# Editing a nanobody against an acyl carrier protein

The target was an acyl carrier protein from the Bacillus cereus group.

Target sequence: MKSISNINDTIQKFVVEIEPRNQLPLELNSNFIDDLWFDSLSFIALIVSIETEYDIEINPENLVLDEIKTIEDLSILIFNTLKEKE

Starting nanobody, numbered sequentially rather than by an antibody scheme: QVQLQESGGGLVQAGGSLRLSCAASGRGFSLIVTGWFRQAPGTEREFVAAITWRRGTTYYADSVKGRFTISIDKAKNTVYLQMNSLKPEDTAVYYCAATVTLSDGSPAHYWGQGTQVTVSS

Modelled complex:
Amino acid sequence: MKSISNINDTIQKFVVEIEPRNQLPLELNSNFIDDLWFDSLSFIALIVSIETEYDIEINPENLVLDEIKTIEDLSILIFNTLKEKE
Amino acid sequence: QVQLQESGGGLVQAGGSLRLSCAASGRGFSLIVTGWFRQAPGTEREFVAAITWRRGTTYYADSVKGRFTISIDKAKNTVYLQMNSLKPEDTAVYYCAATVTLSDGSPAHYWGQGTQVTVSS
Repeated sequence: MKSISNINDTIQKFVVEIEPRNQLPLELNSNFIDDLWFDSLSFIALIVSIETEYDIEINPENLVLDEIKTIEDLSILIFNTLKEKE
Repeated sequence: QVQLQESGGGLVQAGGSLRLSCAASGRGFSLIVTGWFRQAPGTEREFVAAITWRRGTTYYADSVKGRFTISIDKAKNTVYLQMNSLKPEDTAVYYCAATVTLSDGSPAHYWGQGTQVTVSS
């Protein structure tokens, strides 16, 4: 049911909430650390917000193995996680 | 206001152990994630470990995995870092950091002042 476009929008909303220096719209290739003023803690806070929003659990190992660096990387991971849940 | 107070730092021989504590105090906040960073002279601040308050999910830097354990005491709003098998390379100022939700619903980020850990060979 959730499209990747809807997931992108949700991620961007949380990014701005967590780090208000960012303003919509954000580029999908924006790197959390390099472009969006995130550190490891703010990134984990984003993961928590996403898990709550979609009622899912994201395995920390998948964040490392898939090299999740950008909004697009995370959107794809979330989309695939939701598809497995169908 | 939220204040984070670290304690438990000190001097220890290589192979030894230390337990750091970080207590969060203040009003009108809920903890989302709390973690530890460290910085040695001449280096950038480095992530060490973090734990989420809702589910207790833990995250560790590769350099400390298997040696350090992060845990929480929800009743005391306190996070602990148990550091075992310490190496001279672990020498640094250790900082507690937290992301919280304030009473108006907005997130905020807070840092402690740091506690020195020195591991002698």

All structures and binding effects described here came from computational prediction, and none was measured in a laboratory.

## Mutant 1: G35Y+R55Q+A98G

In the starting binder, the first parent, G35 (CDR1) and A98 (CDR3) only grazed target L41, while R55 (CDR2) formed salt bridges with target E51 and E57. The predicted verdict on this mutant was strongly detrimental.

No reliable binding pose emerged. Tyrosine may have crowded the interface, and glutamine lacks the charge for salt bridges, but the edits could not be judged separately. All were discarded.

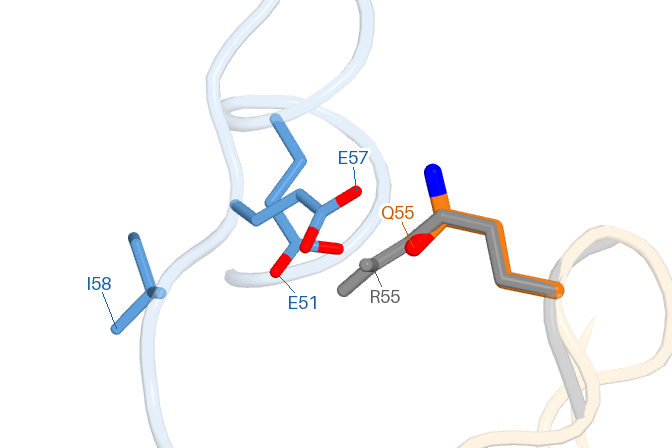
R55Q laid onto the parent's pose, with the old side chain gray, the new one orange, and target E51, E57 and I58 blue. The close-ups each come from a single predicted structure, whose polar contacts are dashed; only those that persist from model to model count as bonds in the text.

## Mutant 2: V33M+T99W

Binder V33 (CDR1) rested against target L41, I44 and A45, and binder T99 (CDR3) met the same A45. Put simply, the pair was predicted to make the binder stick far less tightly, and the parent stayed.

The mutant could not be placed on the target with confidence. Both edits enlarged side chains already touching one target helix, so lack of room was a plausible cause.

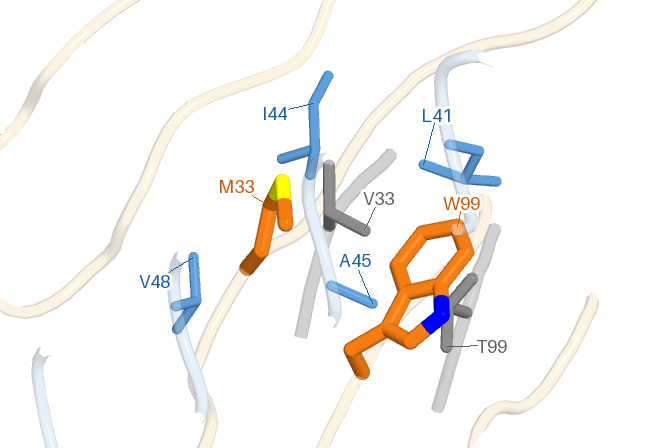
V33M+T99W with target L41, I44, A45 and V48.

## Mutant 3: G35W+T52Y

Binder G35 lay just within reach of target L41, and binder T52 (CDR2) sat against target V48. Per the model, binding fell far below the parent's, and neither edit was kept.

Again the pose was uncertain. Two aromatic rings in place of small residues may have kept the binder from settling against the helix.

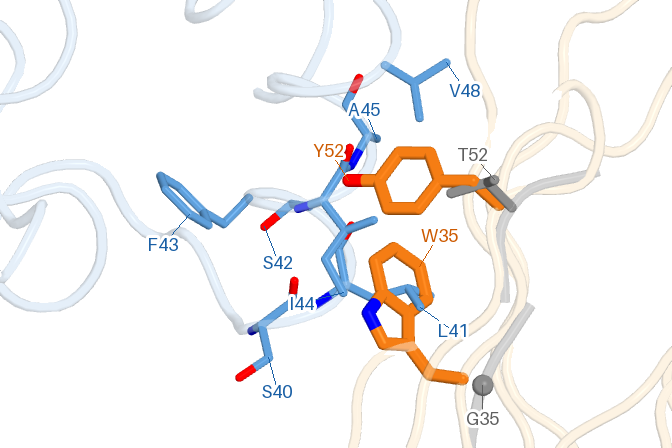
G35W+T52Y laid onto the parent's pose, with target residues including L41, I44, A45 and V48.

## Mutant 4: I32L+A98E

Binder I32 (CDR1) leaned on target V48, and binder A98 brushed target L41. The computed verdict was heavily unfavorable, so the parent remained.

Binder L32 and E98 kept those same contacts. Elsewhere, binder P107 gained target I18, while binder T57 lost target P60. A carboxylate beside hydrophobic L41 may have been costly, since a charge gives up water reluctantly, though leucine's different branching could also have mattered.

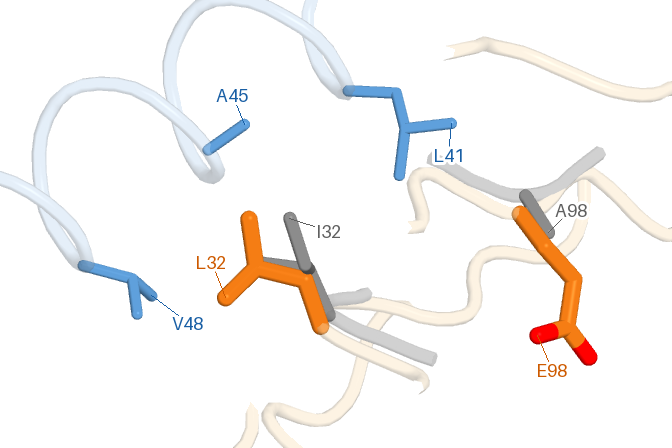
I32L+A98E with target L41, A45 and V48.

## Mutant 5: V33M+T52W

Binder V33 touched target L41, I44 and A45, and binder T52 touched target V48. In short, the mutant was expected to hold the target much more weakly, and it was dropped.

It had no trustworthy pose. As in mutants 2 and 3, added bulk facing this helix may have been the problem, although neither position was edited alone.

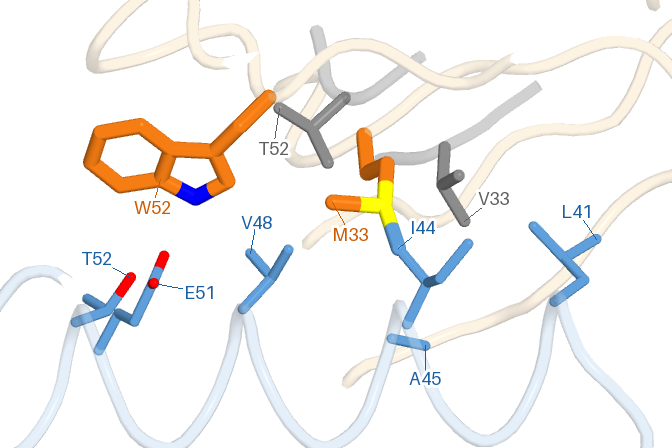
V33M+T52W with target L41, I44, A45, V48, E51 and T52.

## Mutant 6: P107N

Binder P107 (CDR3) lay against target E17. Modelled binding moved upward, and this mutant became the parent.

Binder N107 only skimmed target E17 and I18, while binder I32 gained contact with target A45. The local contacts did not explain the gain. Removing proline's backbone constraint may have let the loop settle differently.

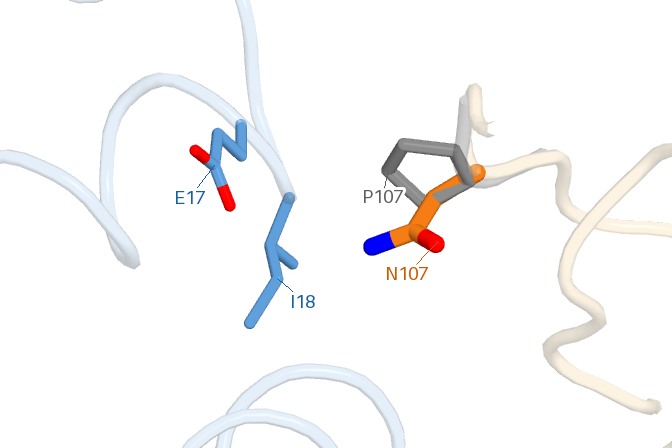
P107N with target E17 and I18.

## Mutant 7: G56D+N107Y

Binder G56 (CDR2) had no consistent target contact, and N107 made only glancing contact with target E17 and I18. The predicted verdict was beneficial, and both edits were carried forward.

Binder Y107 packed against target E17 and I18 and hydrogen-bonded to target S49. Tyrosine suits such a site because its ring covers nonpolar atoms while its hydroxyl reaches a polar partner. Binder D56 found no steady partner, making Y107 the likelier contributor, although the two were not separated.

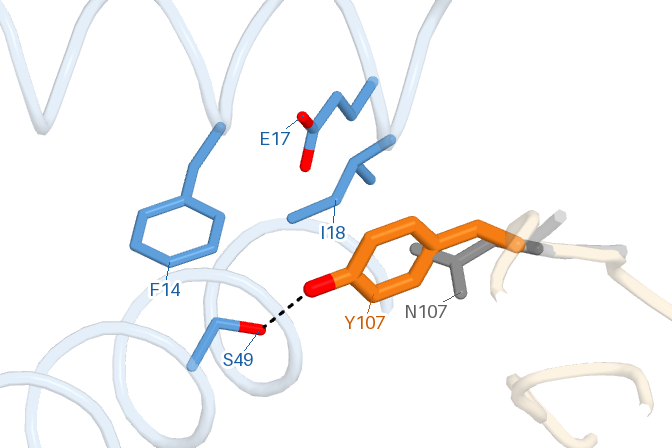
N107Y with target F14, E17, I18 and S49.

## Mutant 8: H109Y

Binder H109 (CDR3) hydrogen-bonded to the backbone of target I18. Put simply, the binder was predicted to stick about as before, so the parent was retained.

Binder Y109 instead hydrogen-bonded to target D39 and lay against D39 and L41, and binder T99 also reached L41. The new contacts may have merely repaid the lost backbone bond.

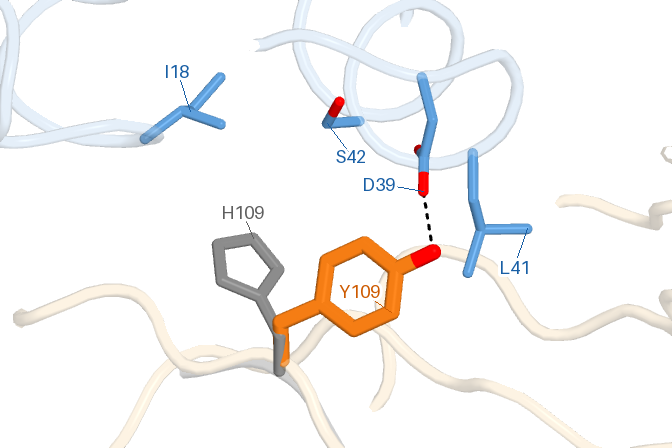
H109Y with target I18, D39, L41 and S42.

## Mutant 9: I32V+H109Y

Binder I32 contacted target A45 and V48, and H109 had its bond to the target I18 backbone. Per the model, binding moved neither clearly up nor down, and the parent stood.

Binder V32 kept both contacts, while Y109 and T99 behaved as in mutant 8. The comparison suggested that position 32 could spare one carbon at little cost.

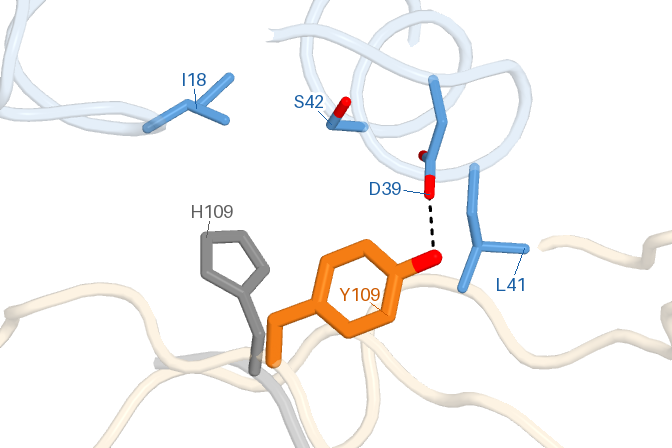
H109Y in this mutant, with target I18, D39, L41 and S42.

## Mutant 10: R54K+Y107P

Binder R54 (CDR2) rested on target T52, while Y107 covered target E17 and I18 and bonded to target S49. The computed verdict was severely detrimental, and the mutant was set aside.

Binder K54 hydrogen-bonded to target T52. The restored proline still met target E17 and I18 but could not bond to S49. That loss and a more constrained loop were plausible causes, though the lysine's share was not isolated.

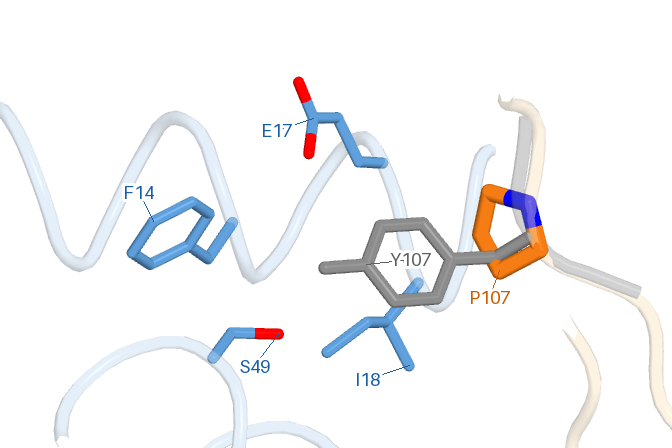
Y107P with target F14, E17, I18 and S49.

## Mutant 11: R55V+Y107D

In this parent, binder R55 formed salt bridges with target D55 and E57, and Y107 spanned target E17, I18 and S49. In plain terms, the predicted grip became far weaker, and neither edit survived.

Binder V55 had no lasting target contact, and D107 scarcely reached target E17 and I18. Two contact sites were thus stripped at once. The edits also made the binder more negative, which probably suited these acidic patches poorly.

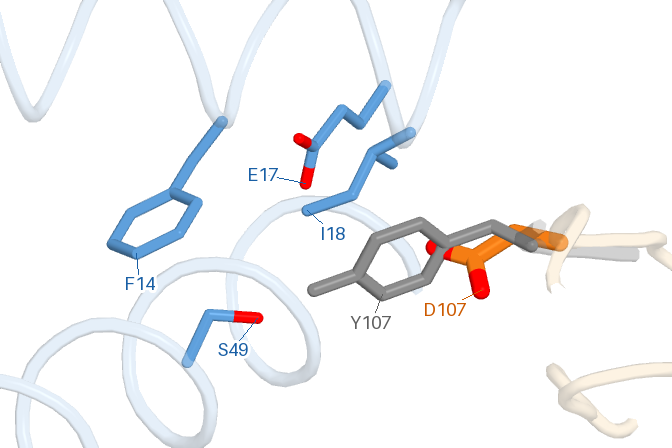
Y107D with target F14, E17, I18 and S49.

## Mutant 12: I32L+T34S+Y107M

Binder I32 sat on target A45 and V48, T34 (CDR1) grazed target L41, and Y107 engaged target E17, I18 and S49. Modelled binding moved sharply downward, leaving the parent in place.

Binder L32 and S34 preserved the earlier contacts. M107 retained only target I18, and binder R54 lost target T52. Methionine offers neither a ring nor a hydroxyl, which could account for the decline, although the CDR1 edits may have contributed.

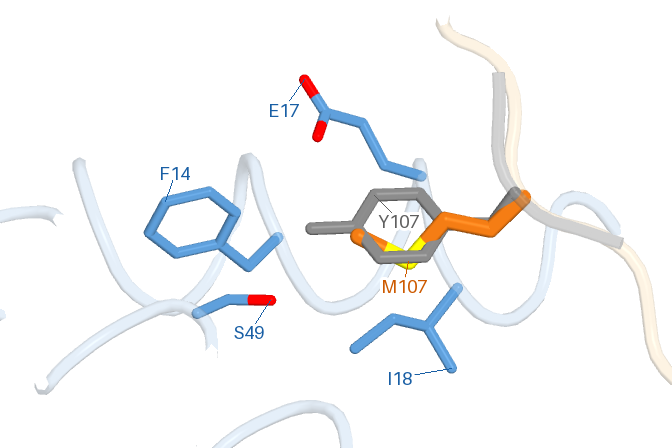
Y107M with target F14, E17, I18 and S49.

## Mutant 13: R54K+T99V+H109Y

Binder R54 lay against target T52, T99 touched target A45, and H109 bonded to the target I18 backbone. The predicted verdict was favorable, and all three edits entered the new parent.

Binder V99 packed against target L41 and A45, and Y109 again bonded to target D39 while covering D39 and L41. K54 only brushed target T52, but binder R55 gained a hydrogen bond to the target I56 backbone.

Since H109Y alone had been neutral, the gain apparently needed at least one of the other edits. Valine replaces threonine's hydroxyl with a methyl, plausibly matching the hydrophobic patch without added bulk, but a role for K54 could not be excluded.

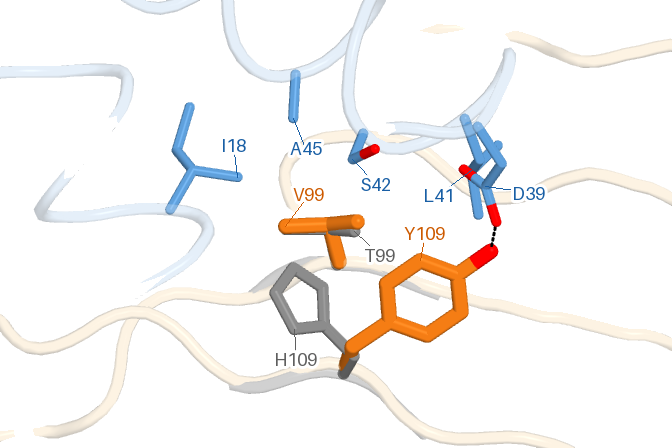
T99V+H109Y with target I18, D39, L41, S42 and A45.

## Mutant 14: V99R+Y107M+Y109R

Binder V99 touched target L41 and A45, Y107 engaged target E17, I18 and S49, and Y109 met target D39 and L41. Put simply, this mutant was expected to stick less tightly, and it was not adopted.

Binder R99 kept valine's contacts and bonded to the target I18 backbone. R109 formed salt bridges with target E19 and D39 and a hydrogen bond to target S42, and binder R55 gained a salt bridge with target E51. M107 again held only target I18. The added charge pairs, which must compete with water, apparently did not make up for losing both tyrosines.

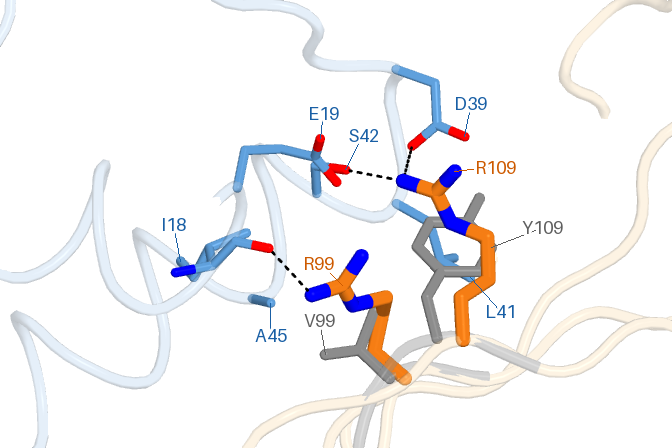
V99R+Y109R with target I18, E19, D39, L41, S42 and A45.

## Mutant 15: A50L

Binder A50 (CDR2) lightly touched target L41 and I44. Per the model, binding dropped steeply relative to the parent, so alanine stayed.

The pose shifted, with L50 just reaching target I44 and L63. Binder F37, Y59 and A97 gained target S40, L63 and L41, respectively, but binder V33 lost target L41 and I44, and I32 lost target A45. Leucine probably wedged CDR1 away from the helix. Sparse contact at a position evidently did not mean spare room.

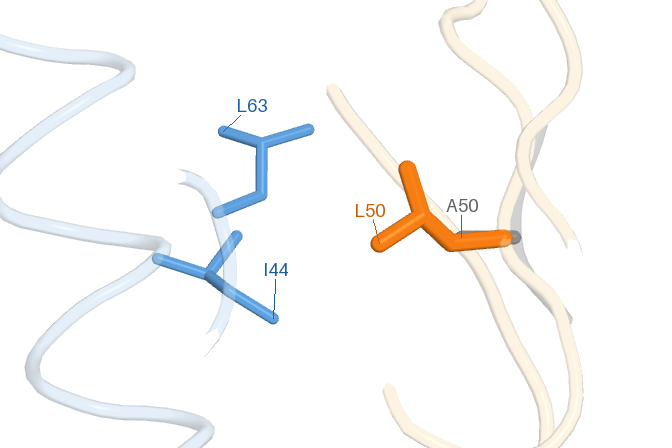
A50L with target I44 and L63, the parent laid onto the mutant's pose.

## Mutant 16: I32L+V99H

Binder I32 rested on target A45 and V48, and V99 on target L41 and A45. The computed verdict was essentially neutral, and the parent was kept.

Binder L32 only grazed target V48 and S49, whereas H99 lay against target L41, S42 and A45 and hydrogen-bonded to S42. A gain at one position may have offset a loss at the other, or both effects may have been small.

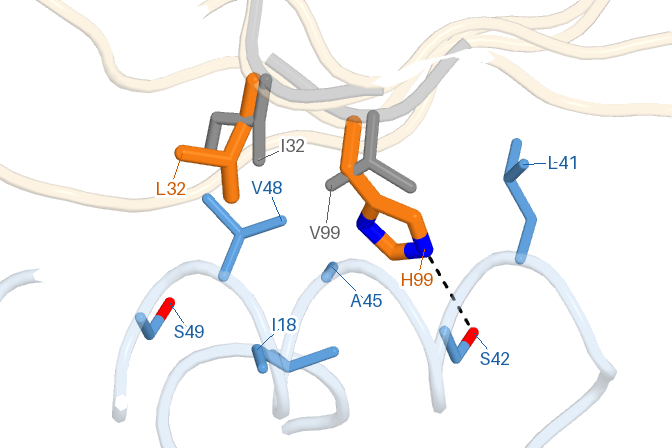
I32L+V99H with target I18, L41, S42, A45, V48 and S49.

## The final design: R54K+G56D+T99V+P107Y+H109Y

Mutant 13 was the best design overall, with a confidently modelled interface and far better predicted binding than the start.

Final sequence: QVQLQESGGGLVQAGGSLRLSCAASGRGFSLIVTGWFRQAPGTEREFVAAITWKRDTTYYADSVKGRFTISIDKAKNTVYLQMNSLKPEDTAVYYCAAVVTLSDGSYAYYWGQGTQVTVSS

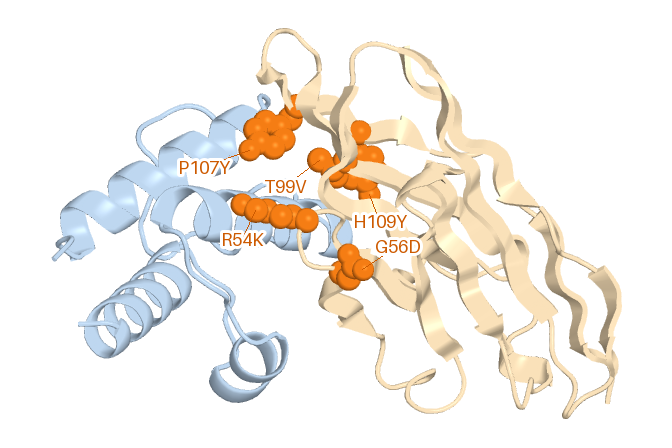
The whole final complex, with the target pale blue, the binder pale orange, and side chains that differ from the start as orange spheres.

## What this target wanted from a binder

The predictions favored compact, mostly nonpolar side chains against target L41, I44, A45 and V48, supplied by binder I32, V33, T52 and V99. Valine at 32 and histidine at 99 were tolerated in the combinations tried. Aromatic residues surrounded this core: framework F37 on target D39 and L41, framework F47 on target S40 and I44, and Y59 on target I44 and P60, the last shared with binder T57.

At the edges, the predictions favored side chains combining packing with a polar bond. Binder Y107 covered target E17 and I18 and bonded to S49, while binder R55 met target E57 and the I56 backbone. Binder Y109 bonded to target D39, though it brought no predicted gain alone.

The clearest edit to avoid was leucine at binder position 50. The predictions also disfavored mutants with bulky residues at 33, 35 or 52, glutamate at 98, tryptophan at 99, or replacements for R55 or Y107, although those edits were only seen in combination.